Reading a nanobody interface, one mutation at a time

How do you hold on to a helical surface that is greasy in some places and charged in others? The target here is a WXG100 family type VII secretion target from Lachnospiraceae; proteins of this family are small, helical and exported by bacteria. The site lies across its helices, where aromatic and aliphatic side chains sit among both acids and bases. A binder must cover the greasy patches without placing the wrong charge beside a charged neighbor. The binder is a nanobody, whose three loops, CDR1 to CDR3, do most of the touching.

The structures and the outcomes below all come from computation; they are plausible, but no experiment has checked them.

Target sequence: MGGELNINYTDLLEKSDIAENYCADLRKNMGCLYDAVNKLNGGWESPSKEEFVKVFREDFKKLEMMAENMIKISGCIRYAIDAYQKTERQVSNFIDEM
Starting nanobody, the first template: EVQLVESGGGLVQAGGSLRLSCAASGRLFSIYNMGWFRQAPGKERTFVARIISYNDSTYYADSVKGRFTISRDNAKNTVYLQMNSLKPEDTAIYYCAAKLSYEPDDPFDYWGQGTQVTVSS

Here is the predicted structure of the unmutated complex.
Amino acid sequence: MGGELNINYTDLLEKSDIAENYCADLRKNMGCLYDAVNKLNGGWESPSKEEFVKVFREDFKKLEMMAENMIKISGCIRYAIDAYQKTERQVSNFIDEM
Amino acid sequence: EVQLVESGGGLVQAGGSLRLSCAASGRLFSIYNMGWFRQAPGKERTFVARIISYNDSTYYADSVKGRFTISRDNAKNTVYLQMNSLKPEDTAIYYCAAKLSYEPDDPFDYWGQGTQVTVSS
């Protein structure tokens, strides 16, 4: 059981770093989009504008929540890796003390 | 989640300068919109300054515009408030705050414990 299960912590941490970088890029693009829509709102006079801005703001809030959840997932992965490494050290120390 | 710790407060003479620091713990500091607020004795907490994560745009309360400067150093996970031309009215506990929301009116989600700034005449 234990001897056949290997966890490549380095690969998992690398994947987590990549995901966090994508999240940071997504957030930058979200900021640019937010500003662009606000500028459009200020220059657009149409009965359709208010509904467009309303729908945009609702969808933008959902996008913010998704980005926040991606950050939480990355944190959970790092926490799990730390917990596994701590457990492995404890087991190794016990065996060595036998 | 992010934890915030302010420092650099103290006693200063009117007309003087002081620089507050806010050290942030946690990952992805660079994506957080950061702000400074202050609370004078017996008053409500009020907005001082804000810096936006995606382009470092800054916003200030009218009472501090031209005297205070907010900045950030993402490599050090730190936000600063440079306070120049200090007045007795600037006496307050200064709080660092963080949020992910780009909406100006949405509340800040994370707060520090505050640092006391006292300006004597």

Residues are numbered sequentially along each chain. Each mutant is compared with the current template and replaces it only if it is predicted to be better. Try to answer each question before reading on.

What happens if Y102, in the middle of CDR3, becomes the polar, non-aromatic Q (Y102Q)?

Prediction: Y102Q is predicted to be deleterious, so the template stays. Y102 packs on the target's R27, M30, G31, Y34 and F60, its side chain hydrogen-bonds to the backbone of R27, and its own backbone bonds to E64. The model places Q102 without confidence. Losing the aromatic ring is a likely reason.

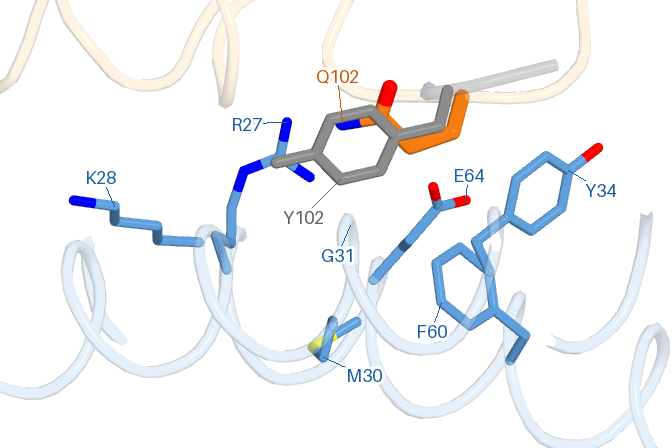
Y102Q, with the old side chain in gray, the new one in orange and target residues including R27, Y34, F60 and E64 in blue. The close-ups each come from a single predicted structure, whose polar contacts are dashed; the text goes by what most predictions agree on, which may be fewer bonds.

Can CDR3 take a positive charge and a proline together, as L100R with Y102P?

Prediction: The pair is computed to be strongly unfavorable, and the template is kept. L100 packs on the target's R27 and E68, and its backbone bonds to R27. Neither new residue has a reliable placement. R100 would bring a positive charge toward the target's R27, which may hurt, but the two mutations cannot be separated.

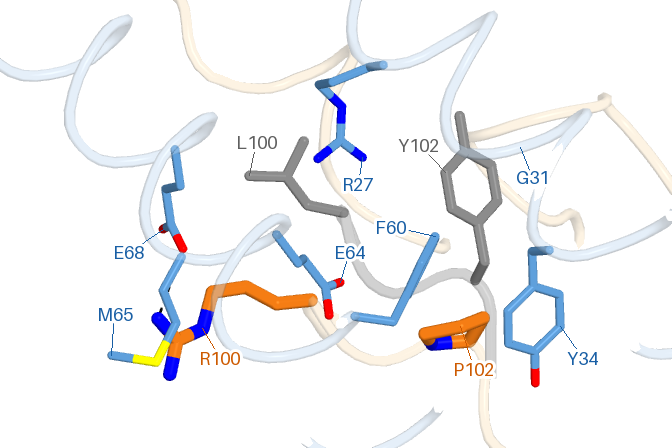
Y102P and L100R, drawn with target residues including R27, F60, E64 and E68.

What if CDR2 gains an acid, Y54E, while Y102 becomes the aliphatic L (Y102L)?

Prediction: This mutant is predicted to be deleterious, and the template is unchanged. Y54 packs on the target's K28, G31, C32 and D35 and hydrogen-bonds to D35. The positions of E54 and L102 are both uncertain. An acid near D35 could meet repulsion, though Y102L may be just as much to blame.

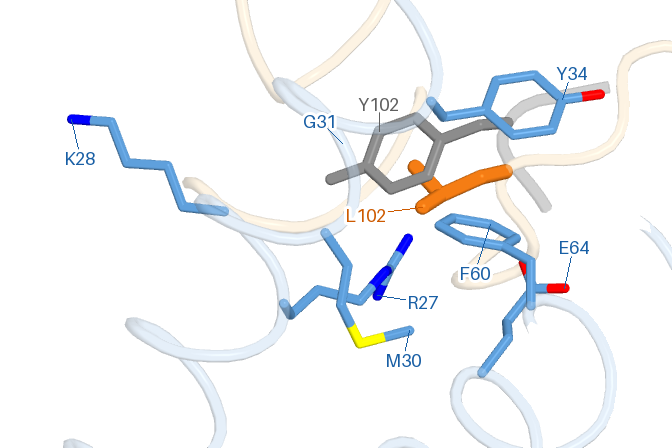
Y102L, drawn with target residues including R27, M30, Y34 and F60.

Does one extra methyl group in CDR2 matter, as in S53T?

Prediction: S53T is predicted to be neutral, and the template carries on as before. S53 only grazes the target's R27, and T53 does the same. With so little contact on either side of the change, there is probably little to win or lose.

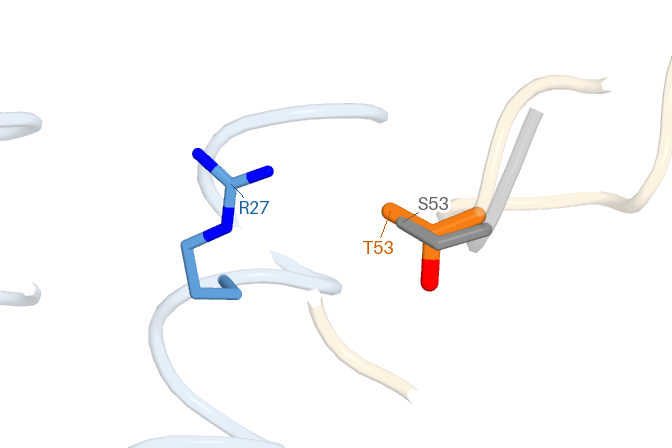
S53T, drawn with the target's R27.

What if CDR1 loses a greasy side chain, L28T, while an acid in CDR3 becomes a base, E103R?

Prediction: The pair is computed to be highly unfavorable and is not adopted. L28 packs on the target's E20 and I71. E103 packs on and hydrogen-bonds to Y34, and forms a salt bridge with R57. The replacements are not confidently placed. E103R would swap an attraction to R57 for a repulsion, a plausible cause that L28T leaves unproven.

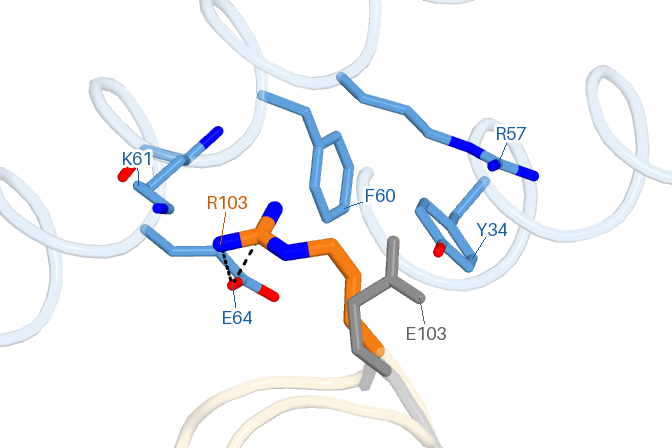
E103R, drawn with target residues Y34, R57, F60, K61 and E64.

How does L28T fare when it is paired instead with L100P in CDR3?

Prediction: This mutant is predicted to be deleterious, and the template stands. It puts at risk L28's packing on the target's E20 and I71, and L100's on R27 and E68. The model settles on no clear position for T28 or P100. Both give up greasy bulk, which may be the trouble, but the shares are unknown.

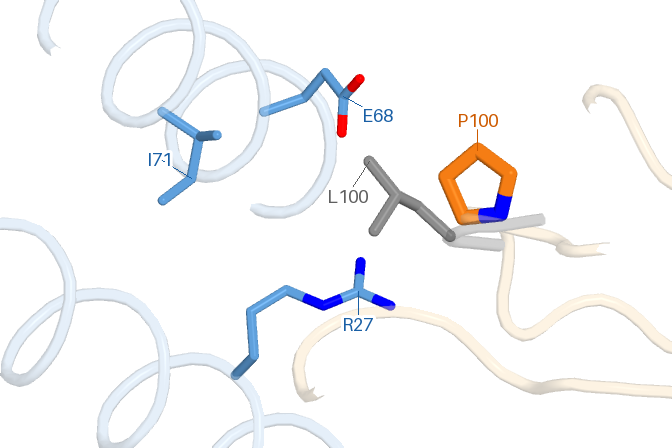
L100P, drawn with target residues R27, E68 and I71.

Might a flexible, greasy M replace the ring at 102, with D at 54 (Y54D, Y102M)?

Prediction: Together they are computed to be unfavorable, leaving the template in place. The contacts at stake are Y54's with the target's D35 and its neighbors, and Y102's with R27, Y34 and F60. Neither replacement can be located with confidence. Both mutations remove an aromatic ring, a reasonable suspect, though the data cannot divide the loss.

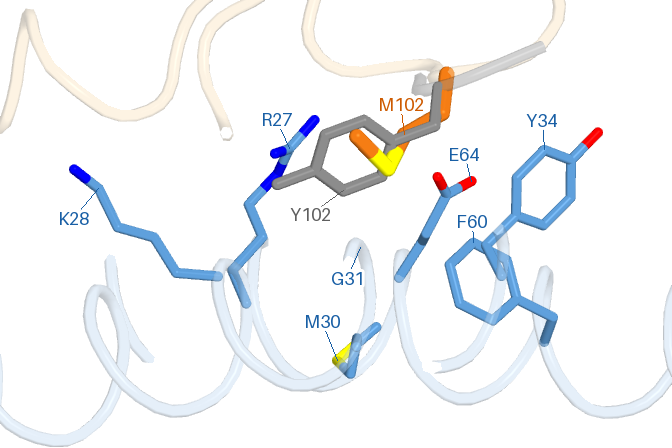
Y102M, drawn with target residues including R27, M30, Y34 and F60.

What if the binder's R27, in CDR1, loses its charge as R27Q while L100 becomes the aromatic F (L100F)?

Prediction: The pair is predicted to be neutral, so the template does not change. The binder's R27 forms salt bridges with the target's D17 and E20, but lies close to the like-charged R78. Q27 packs on I71 and K72 instead. F100 keeps L100's contacts and adds E64 and A67. Gains at 100 may offset the lost salt bridges, but this is only a guess.

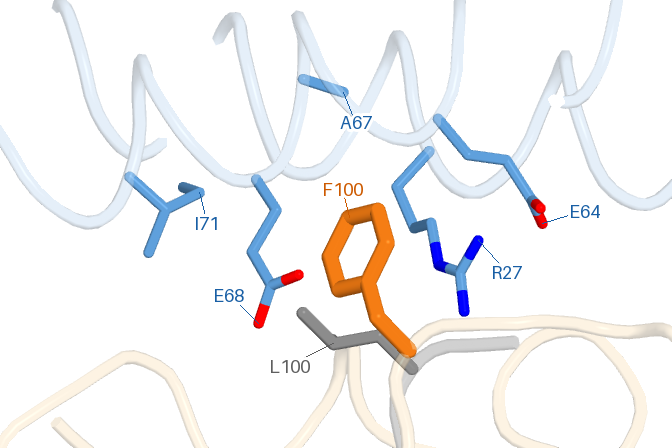
L100F, drawn with target residues R27, E64, A67, E68 and I71.

Can CDR1 take the smaller, more polar T at 31 while 102 becomes the branched I (I31T, Y102I)?

Prediction: The mutant is computed to be unfavorable, and the template remains. I31 packs on the target's A24 and I71, and its backbone bonds to R27; Y102 has its broad aromatic contact. Confidence is lacking for both new side chains. I102 is greasy but has no ring, which may be why it does not serve, with I31T a possible contributor.

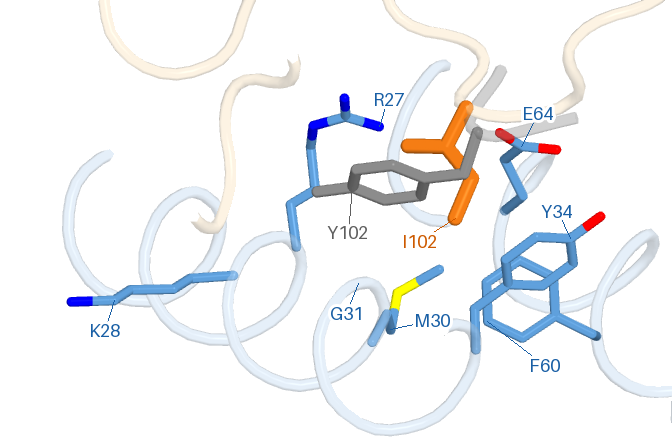
Y102I, drawn with target residues including R27, M30, Y34 and F60.

E103 has a salt bridge with the target's R57. What if it becomes the uncharged aromatic Y (E103Y)?

Prediction: E103Y is predicted to be beneficial, and this mutant becomes the template. Y103 gives up the salt bridge and the hydrogen bond to Y34, but packs on Y34, R57 and F60. Nearby, the binder's D105 and D106 now form salt bridges with R57. The ring probably suits this partly aromatic patch, while the neighboring acids still answer the positive charge.

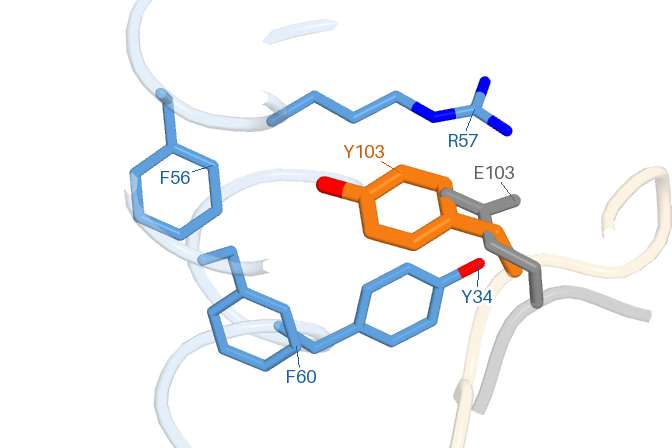
E103Y, drawn with target residues Y34, F56, R57 and F60.

Is greasiness enough at 103, or is the ring needed? Y103V tests this.

Prediction: Y103V is computed to be highly unfavorable, and the template keeps Y103. V103 still packs on the target's Y34 but no longer on R57 or F60, and D105 loses its salt bridge with R57. S101 gains a hydrogen bond to E64, evidently too little to compensate. The smaller side chain probably cannot cover the patch.

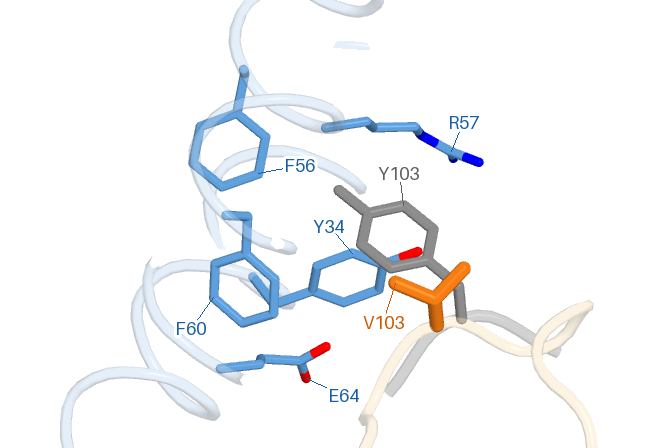
Y103V, drawn with target residues Y34, F56, R57, F60 and E64.

What if L100 gains a ring and a hydroxyl, L100Y, while Y102 loses only its hydroxyl, Y102F?

Prediction: The pair is predicted to be beneficial and is carried forward as the template. Y100 keeps L100's contacts with the target's R27 and E68 and adds E64, A67 and I71. F102 loses the side-chain bond to the backbone of R27 but keeps the packing and adds E64. In CDR1, Y32 now reaches E68 and N33 reaches R27. The wider aromatic contact at 100 may drive the gain, though the pair was not split.

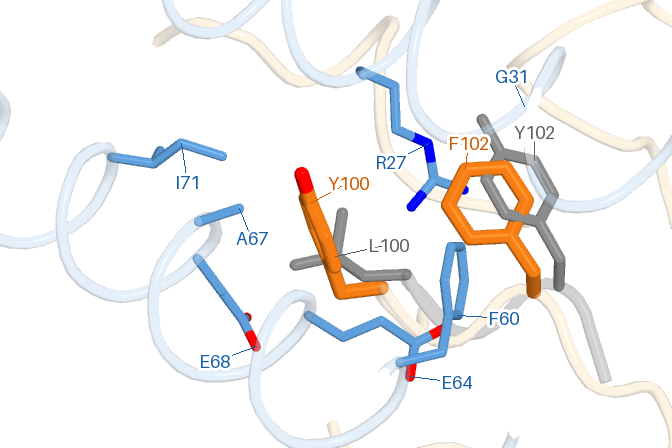
Y102F and L100Y, drawn with target residues including R27, F60, E64, A67 and I71.

Can Y54 lose its hydroxyl in the same way (Y54F)?

Prediction: Y54F is predicted to be deleterious, and the template retains Y54. The local contacts do not explain this: F54 still packs on the target's G31 and D35 and adds C32. The losses appear in CDR1, where Y32 lets go of E68 and N33 of R27. The missing hydroxyl is presumably responsible, but how is unclear.

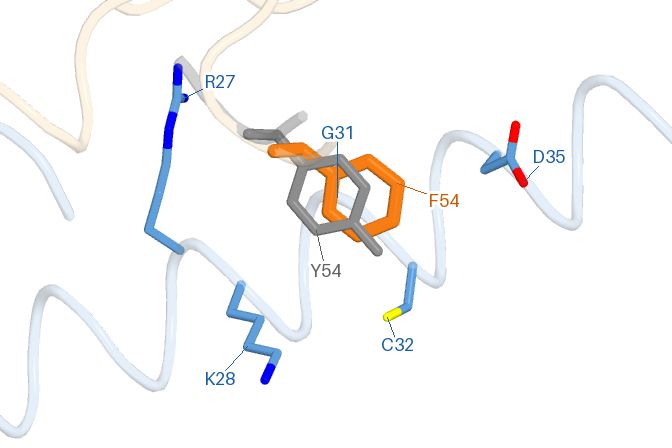
Y54F, drawn with target residues R27, K28, G31, C32 and D35.

What if Y100 returns to L (Y100L) while S53 becomes the longer Q (S53Q)?

Prediction: This mutant is computed to be unfavorable, and the template holds. L100 still packs on the target's R27, E68 and I71 but loses E64 and A67. S53's hydrogen bond to R27 disappears, with Q53 only brushing R27 and K28. The CDR1 bonds to E68 and R27 go too. Less aromatic surface at 100 is one likely cause, with S53Q a possible second.

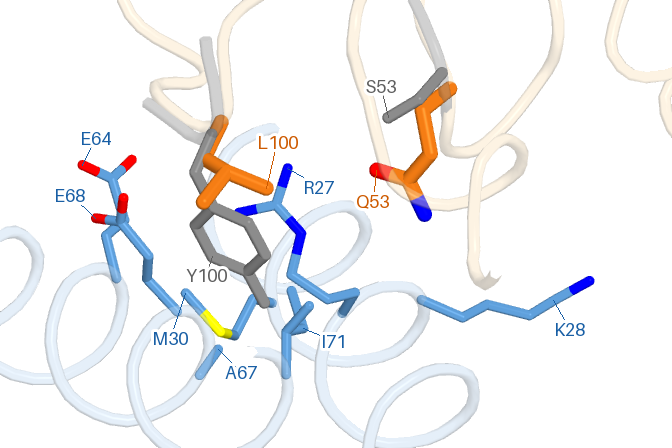
Y100L and S53Q, drawn with target residues including R27, K28, E64, A67 and I71.

Would a bigger ring at 102, F102W, work alongside a polar Q at 103, Y103Q?

Prediction: The pair is predicted to be strongly deleterious, and the template is retained. W102 keeps most of the packing but loses contact with the target's Y34 through its backbone and with E64 through its side chain. Q103 drops Y34, R57 and F60 and touches only K61. Losing the ring at 103 is the likelier cause, but W102 is not cleared.

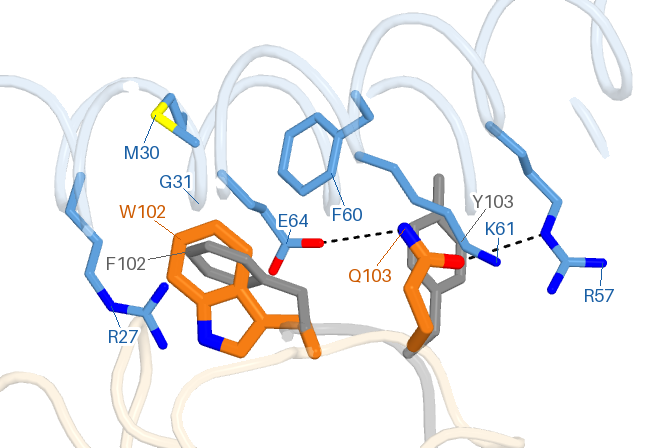
F102W and Y103Q, drawn with target residues including R27, R57, F60, K61 and E64.

What do two small changes in CDR1 do: I31V, which trims a carbon, and N33D, which adds a negative charge?

Prediction: The pair is computed to be favorable and gives the new template. V31 still packs on the target's A24 and R27 but no longer on I71. N33's hydrogen bond to the target's R27 becomes a salt bridge from D33, and S101 gains a hydrogen bond to K61. Opposite charges probably help at 33, though I31V may also contribute.

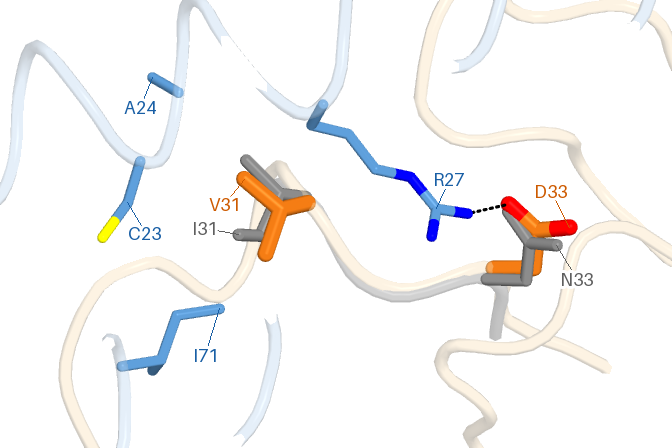
I31V and N33D, drawn with target residues C23, A24, R27 and I71.

Can CDR3 give up two rings at once, as Y100N with Y103V?

Prediction: The mutant is predicted to be highly deleterious, and the template survives. Y100 packs on the target's R27, E64, A67, E68 and I71, and Y103 on Y34, R57, F60 and K61. The model is unsure where N100 and V103 sit. Lost aromatic surface is the probable reason, shared between the two in unknown proportion.

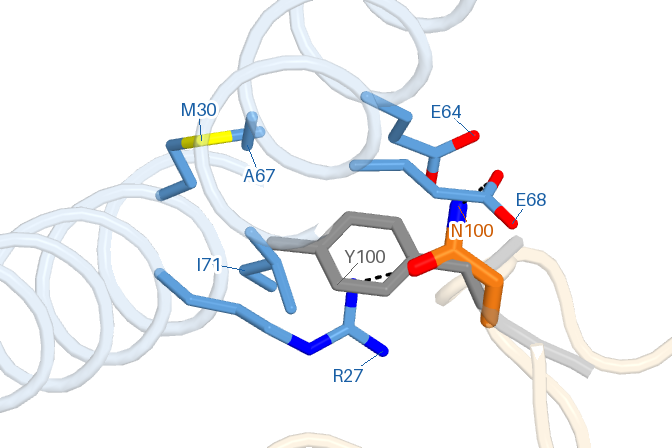
Y100N, drawn with target residues including R27, E64, A67, E68 and I71.

The best design overall is therefore the template with I31V, N33D, L100Y, Y102F and E103Y. It is predicted to be far better than the starting nanobody, and its modelled interface is confident.

Final sequence: EVQLVESGGGLVQAGGSLRLSCAASGRLFSVYDMGWFRQAPGKERTFVARIISYNDSTYYADSVKGRFTISRDNAKNTVYLQMNSLKPEDTAIYYCAAKYSFYPDDPFDYWGQGTQVTVSS

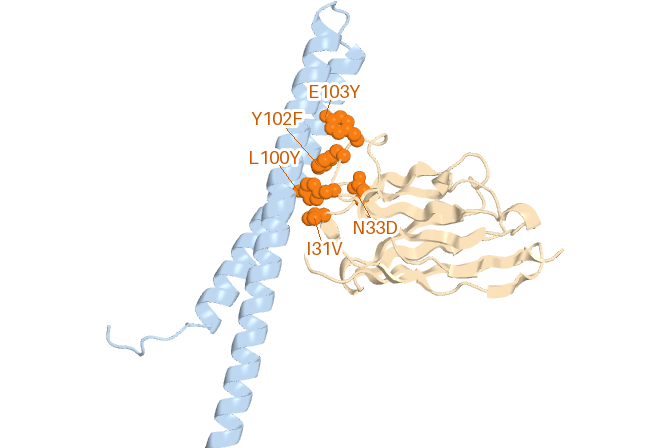
The whole final complex, with the target in pale blue, the binder in pale orange and the side chains that differ from the start as orange spheres.

What does this target want from a binder? The predictions favor an aromatic run in CDR3. Position 103 has the clearest case: Y beats both E and V in single mutations, and R and Q appear only in losing pairs. Position 102 wants Y or F; Q fails alone, P, L, M and I fail in company, and W is unresolved. Position 100 seems to prefer Y, though every test there was paired.

In CDR2, keep Y54, hydroxyl included. S53 tolerates T, while Q is in doubt. In CDR1, D33 suits the target's R27, with V31 beside it, but their shares are not separated. L28 and the binder's R27 make sensible contacts that were never tested alone. D105 and D106, never mutated, face the target's basic R57 and K61 and look worth keeping.

Above all, the predictions advise against trading CDR3's rings for small, polar or merely greasy side chains, and suggest caution about placing a charge beside its like.